This site on the large ribosomal subunit protein bL21, from the Parcubacteria group, posed a problem of mixed chemistry. Its strands presented leucine, valine and isoleucine side chains right beside acidic and basic ones, so a binder had to cover a greasy surface while accommodating the neighbouring charges. The binder was a nanobody of 118 residues. Nothing here was measured: every structure and outcome is a prediction.

Target sequence: MLAVIKTGGKQYKVSPNDKIKIEKIDQEEGSEVVFEDVLLLDNEKEVLIGTPRVEGAKVVAKIIKQARYPKVMTYKFKPKKRYKLKQGHKQYYTEIQITEIKN

Starting nanobody: QVQLQESGGGLVQAGGSLRLSCAASGSLSGLYANGWYRQAPGKEREFVAAIAWNDRITYADSVKGRFTISRDNAKNTVYLQMNSLKPEDTAVYYCAVLLLGGYFLIYWGQGTQVTVSS

In silico complex, binder last:
């Protein structure tokens, strides 16, 4: 069982029980989230291609963690850098576990 | 960069047959599936048939037993044989190529008109 979902402007290839990091979703850890932007569904009998979505398809996941990536470091041999846009900026993400892929 | 060229559409009487072809060119790295879809005036595009990279075939219920999808990998061409055509099969038929490598990509053809008269 495989699906491709689109969320936060990015695509993710997912199967049941996968843990993935996605663009942040403002929901509490332990919450259930449902993705309806399913671009591809392969349930091992059928391959369904979205037009642009696979109608009726849903991917269900549980939010495991709301976190930040490690700090992004910039190179120091360019001393005239814009200070706060490049150095120390942290990116947030949501870690989810796929619980079910249904059509 | 995939380019799709459909052919074989036209006007046919009910009970007749047509064979659609879809020739693909360009980079097909990561080919996951080929598909046929159709769209009648005033309706949404609907699934007709698909053939996966491992030759799994799926048909819409409305065409089972009448339509056959096939693929010639040497020619990068997918076919849709349409037999026992009905007026309700009238639509623009689109082929699709699905690539799944680092990113999911769908390419669509321009469409070919199929008209089935009673």

Numbering runs sequentially along each chain and follows no antibody scheme. In the starting model, the binder's CDR3 laid L98 against target I49, L100 against target V4 and K13, and F104 against target V4, L39 and L40. Binder Y32 and R56 both engaged target D42. Each trial made substitutions in the template, meaning the best design up to that point, and was compared with it.

## Trial 1: I106T

I106T, in CDR3, was expected to enhance affinity greatly. The isoleucine had only grazed target I49, whereas the smaller threonine settled against it and the binder moved on the target. Binder framework residue Y37 gained a hydrogen bond to the backbone of target V47, and binder F47 came to rest on target E46 and V47, while a few peripheral contacts lapsed. The benefit may have come from this reseating as much as from the threonine itself. This design became the template.

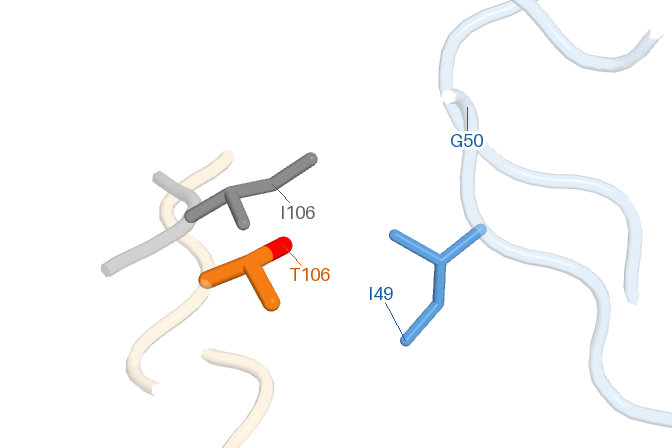
I106T beside target I49 and G50, with the old side chain in gray, the new one in orange and target residues in blue. These views use one predicted model apiece and draw its polar contacts as dashes; some don't hold up in repeat predictions, and the text doesn't count them.

## Trial 2: F104L

With F104L in CDR3, the modelled interaction became much weaker. Leucine kept the contacts with target L39 and L40 and the backbone hydrogen bond to target Q11, and it also reached target V4, so the local picture did not explain the loss. The binder moved, however, giving up the bond from its Y37 to target V47 and the contacts its F47 had just gained. The template kept F104.

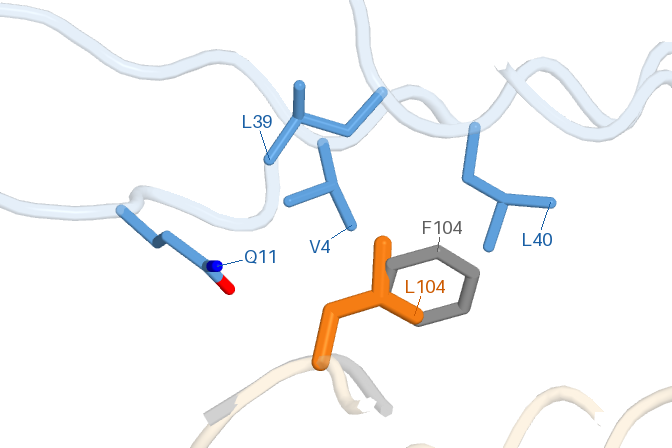
F104L with target V4, Q11, L39 and L40.

## Trial 3: Y103E

Y103E, also in CDR3, left predicted affinity about the same. Tyrosine had leaned on target Q11, and glutamate hardly reached it. Trading a ring for a charge at no evident cost suggested that this contact contributed little. The substitution was not kept.

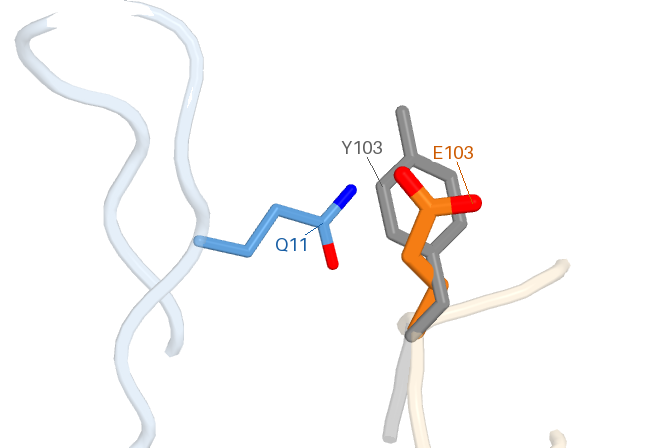
Y103E next to target Q11.

## Trial 4: Y103F

The modelled interaction was essentially unchanged by Y103F. Without the hydroxyl, the ring made only a glancing contact with target Q11, again pointing to an undemanding position. Y103 stayed in the template.

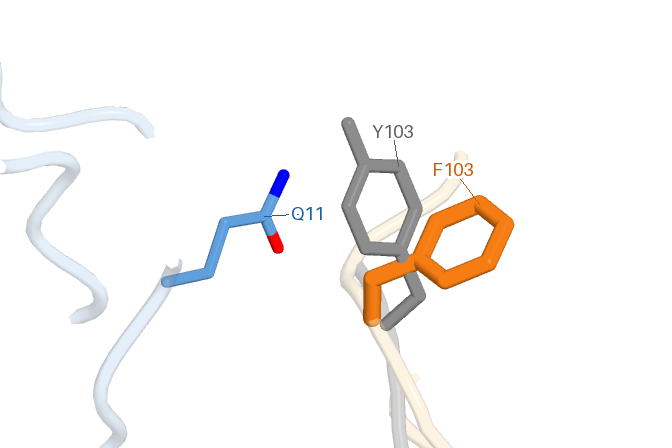
Y103F next to target Q11.

## Trial 5: L98V

L98V, in CDR3, was expected to reduce affinity. Valine retained the leucine's contact with target I49 and added target L40, but binder Y37 switched its hydrogen bond from the backbone of target V47 to that of I49. Binder F47 also lost target E46, and binder Y32 lost target L2. The shorter side chain may have supported the surrounding contacts less well, and it was not adopted.

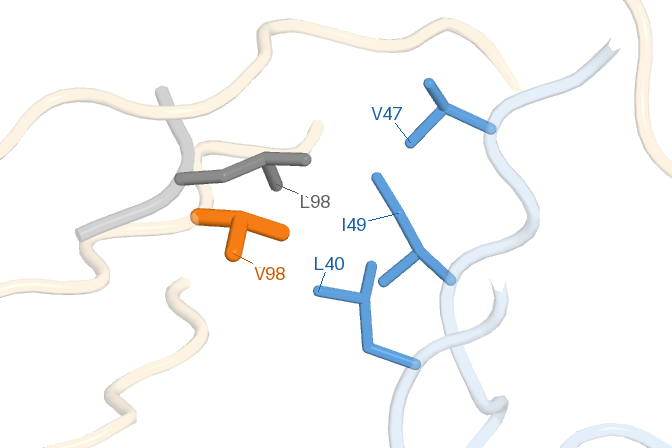
L98V among target L40, V47 and I49.

## Trial 6: T58S+Y103W

T58S+Y103W made the modelled interaction far weaker. In CDR2, T58 had rested on target K45, whereas serine lay against target E46. Tryptophan touched target Q11 as tyrosine had. Binder Y37 again moved its bond from target V47 to I49, and binder F47 lost target E46 and V47. Neither substitution was tried alone, so the loss could not be assigned to one, and both were dropped.

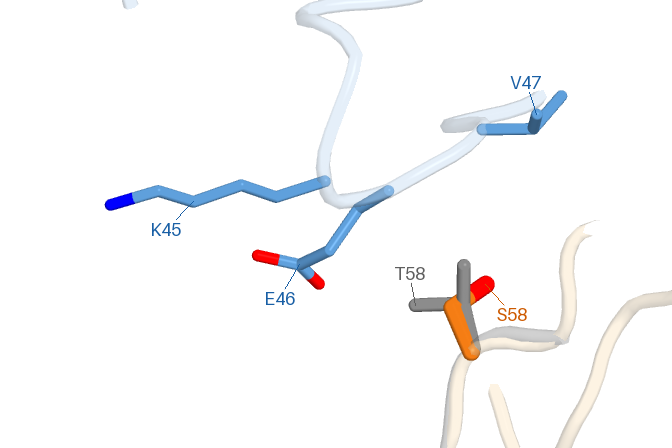
T58S near target K45, E46 and V47, with the old binder laid onto the new pose.

## Trial 7: R56N

R56N, in CDR2, had little effect on expected affinity. Arginine had formed a salt bridge with target D42, while asparagine made no lasting contact. The bridge appeared dispensable, perhaps because water competes well for exposed charges. The template retained R56.

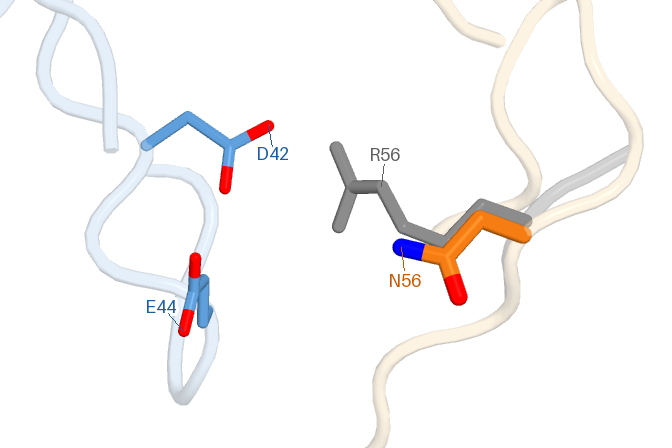
R56N near target D42 and E44.

## Trial 8: L100I

After L100I in CDR3, the modelled interaction was about as strong as before. Leucine had touched target V4 and K13, and isoleucine reached only K13. The position seemed to tolerate this change in aliphatic shape, but with no gain the template kept L100.

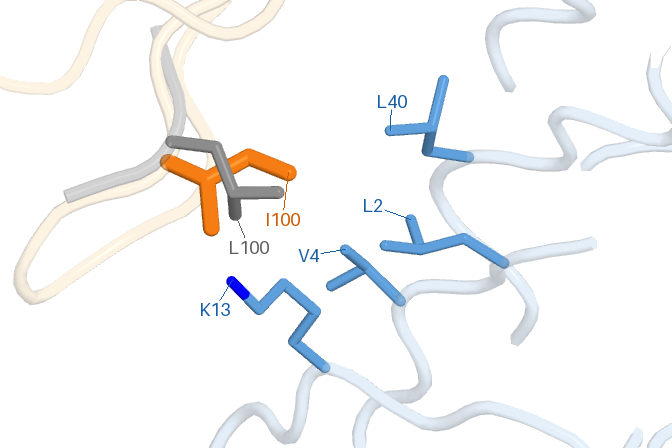
L100I with target L2, V4, K13 and L40.

## Trial 9: F104Y

F104Y was expected to reduce affinity sharply. Phenylalanine had sat on target L39 and L40 with its backbone bonded to target Q11, but the tyrosine variant could not be placed reliably on the target. A hydroxyl is plausibly costly in such a nonpolar spot, although no dependable structure could confirm this. The variant was set aside.

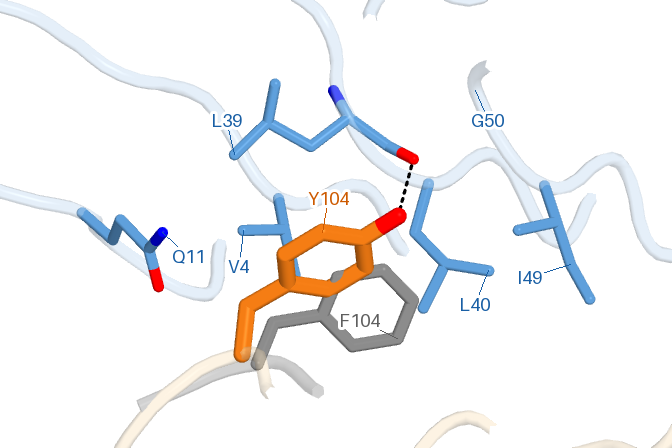
F104Y with target V4, Q11, L39, L40, I49 and G50.

## Trial 10: Y32F+Y59F

The modelled interaction weakened greatly with Y32F+Y59F. In CDR1, F32 still lay against target L2 and L40 but lost the tyrosine's contact and hydrogen bond with target D42. In CDR2, Y59 had only brushed target K45, and F59 made no persistent contact. The missing bond to D42 was the likelier cause, though the pairing left that unproven. Neither substitution was carried forward.

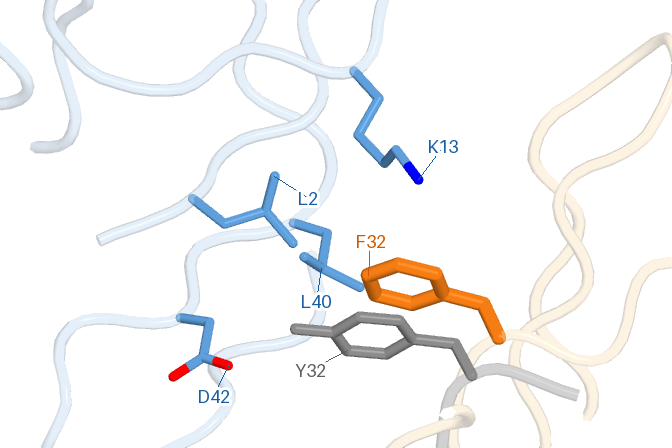
Y32F with target L2, K13, L40 and D42.

## Trial 11: L98F

For L98F, a large reduction in affinity was expected. The ring still touched target I49, but the binder was displaced: its Y37 lost both the bond to target V47 and its side-chain contact with target I49, bonding instead to the I49 backbone. Binder F47 left target E46. Together with L98V, this suggested a space sensitive to side-chain size in both directions. L98 remained.

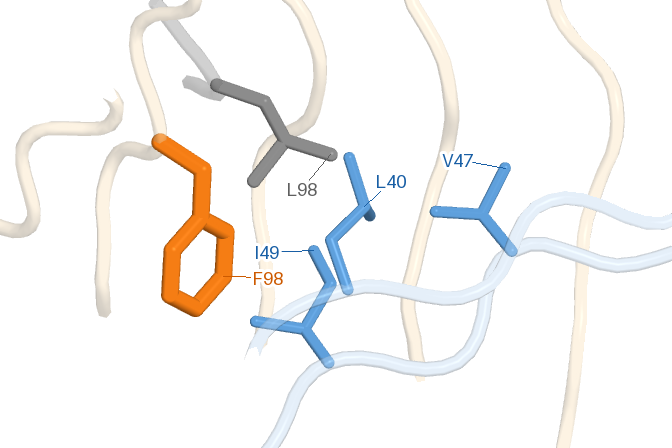
L98F among target L40, V47 and I49.

## Trial 12: F104H

F104H weakened the modelled interaction. Histidine held none of the phenylalanine's contacts, and neighbouring binder L105 took over target L39 and L40. Binder L100 and Y103 lost target V4 and Q11, respectively. As with tyrosine, a more polar ring seemed poorly suited to this patch, and the template was unchanged.

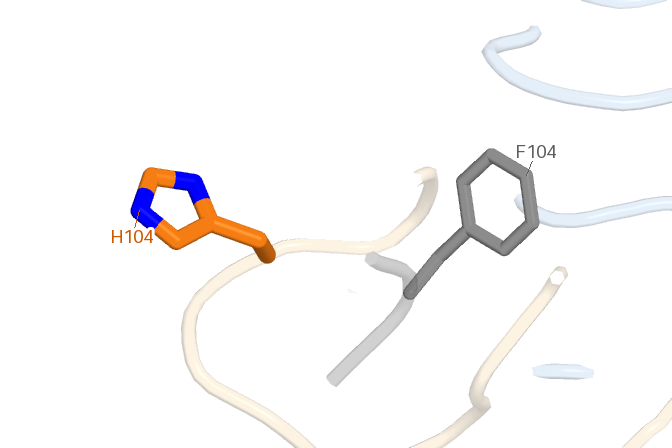
F104H with the old binder laid onto the new pose and no target residue close enough to be drawn.

## Trial 13: Y32Q

Y32Q was expected to reduce affinity substantially. Tyrosine had covered target L2 and L40 while hydrogen bonding to target D42, and with glutamine no trustworthy binding arrangement emerged. Glutamine can donate a hydrogen bond, but it may have lacked the reach and flat surface of the tyrosine. It was not kept.

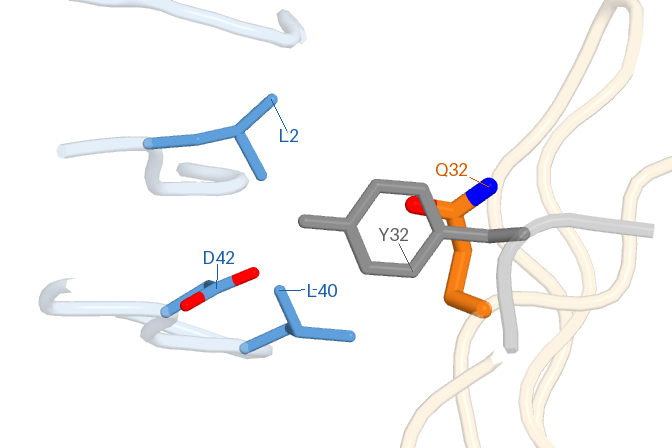
Y32Q with target L2, L40 and D42.

## Trial 14: Y32P

Y32P likewise gave a much weaker modelled interaction, and the binder's placement was uncertain. Proline offered neither an aromatic ring for target L2 and L40 nor a donor for target D42, and it may also have distorted CDR1. Y32 stayed.

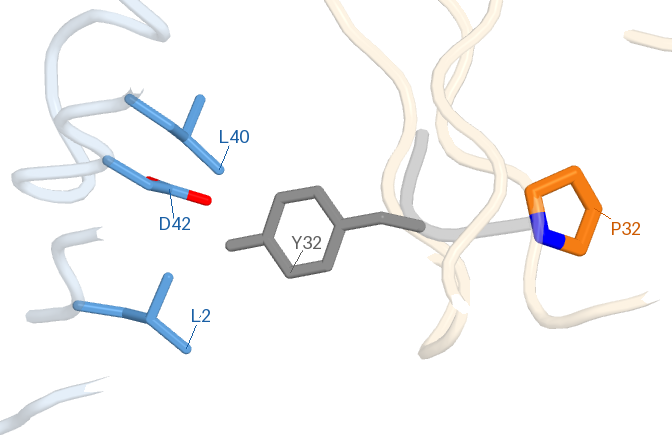
Y32P near target L2, L40 and D42, with the variant laid onto the earlier design's pose.

## Trial 15: A52Y

A52Y, in CDR2, was expected to enhance affinity. Alanine had made no consistent contact, whereas tyrosine lay against target D42 and V47 and hydrogen bonded to D42. Binder T58 gained bonds to the backbone of target E44 and K45, while binder R56 lost its salt bridge and binder A50 left target V47. Tyrosine probably suited this boundary because its ring could cover the valine while its hydroxyl served the carboxylate. This design became the template.

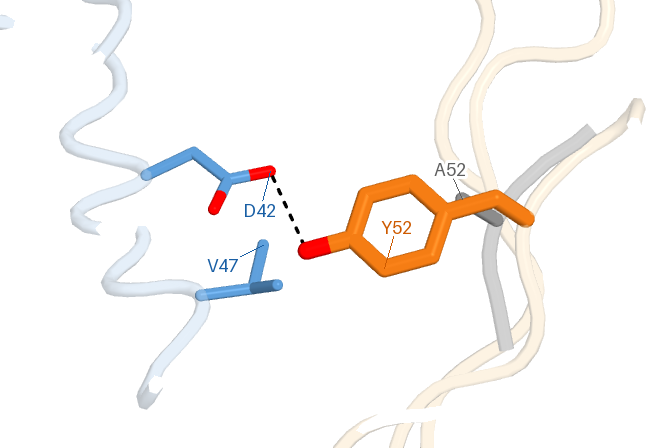
A52Y with target D42 and V47.

## Trial 16: L98I+F104L

With L98I+F104L, the modelled interaction got stronger. I98 kept target I49 and added target L40, while L104 preserved the phenylalanine's contacts with target V4, L39, L40 and Q11. Binder Y32 left target L40, and binder T58 lost its bond to target E44. F104L alone had been very unfavourable in trial 2, so its effect apparently depended on context, whether I98, Y52 or both. The gain could not be credited to either substitution alone, and both entered the template.

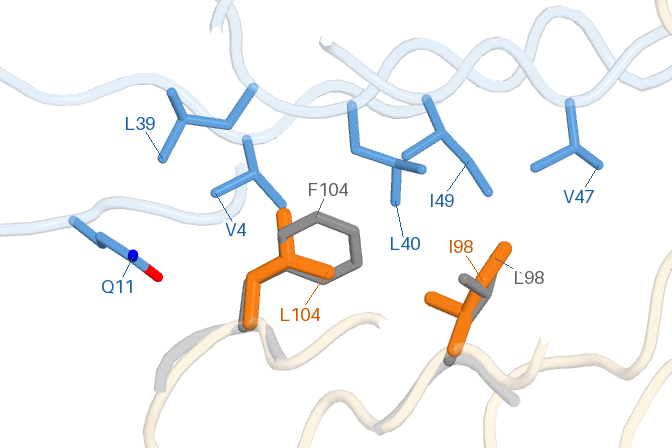
L98I+F104L with target V4, Q11, L39, L40, V47 and I49.

## Trial 17: I98L+L100R

I98L+L100R was expected to reduce affinity severely. I98 had touched target L40 and I49, and L100 target V4 and K13, but the variant had no reliable docked position. Arginine may have been repelled by target K13, or restoring L98 beside L104 may have recreated the difficulty of trial 2. These possibilities could not be separated, and the template stood.

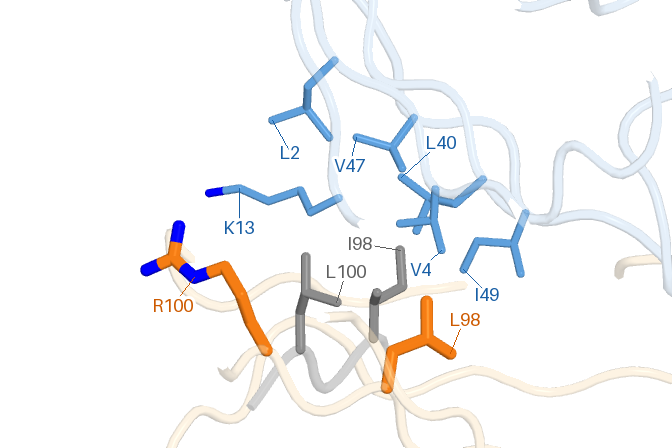
I98L+L100R with target L2, V4, K13, L40, V47 and I49.

## Trial 18: R56N+Y103R

R56N+Y103R made no appreciable difference to the modelled interaction. Asparagine lost the arginine's hydrogen bond to the backbone of target E44, and R103 scarcely reached target Q11, on which tyrosine had rested. This agreed with the earlier tolerance at both positions. Neither substitution was retained.

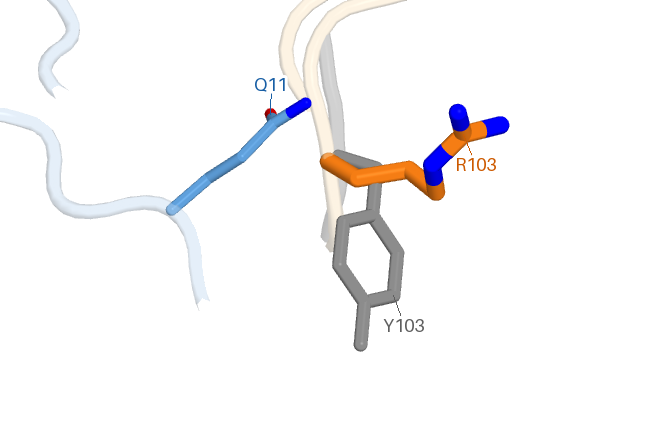
Y103R next to target Q11.

## The resulting design

The best design overall came from trial 16 and carried A52Y+L98I+F104L+I106T. Its interface was modelled with confidence, and its predicted affinity was far greater than that of the starting nanobody.

Final sequence: QVQLQESGGGLVQAGGSLRLSCAASGSLSGLYANGWYRQAPGKEREFVAAIYWNDRITYADSVKGRFTISRDNAKNTVYLQMNSLKPEDTAVYYCAVILLGGYLLTYWGQGTQVTVSS

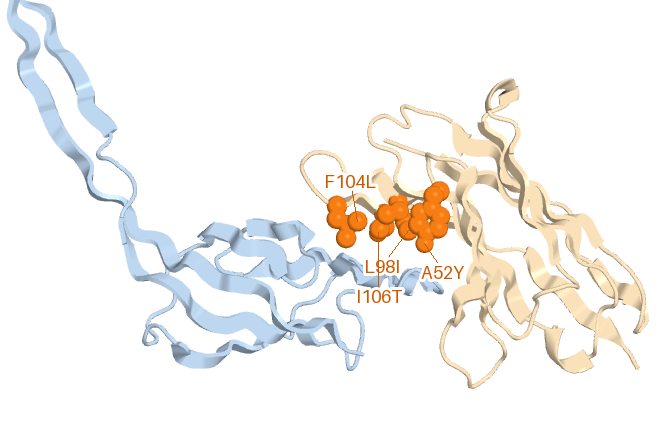
The whole final complex, with the target in pale blue, the binder in pale orange and side chains that differ from the start as orange spheres.

## What the predictions favored

The predictions favored nonpolar CDR3 side chains over target V4, L39, L40 and I49. Binder position 104 took phenylalanine, or leucine in the company of I98 and Y52, with its backbone bonded to target Q11. Position 98 suited leucine with F104 and isoleucine with L104, and position 100 accepted either aliphatic residue. At 106, threonine was much preferred to isoleucine.

At target D42, the models favored tyrosines at binder 32 and 52, each donating a hydrogen bond. Binder Y37 bonded to the backbone of target V47, and binder F47 lay on target E46 and V47, an arrangement disrupted in several weaker variants. Binder T58 and D61 held target K45, although their individual contributions were not isolated. Positions 56 and 103 tolerated changes in charge.

The predictions argued against tyrosine or histidine at 104, valine or phenylalanine at 98, and replacing Y32. Arginine at 100, serine at 58 and tryptophan at 103 remained suspect, having appeared only in unfavourable pairs.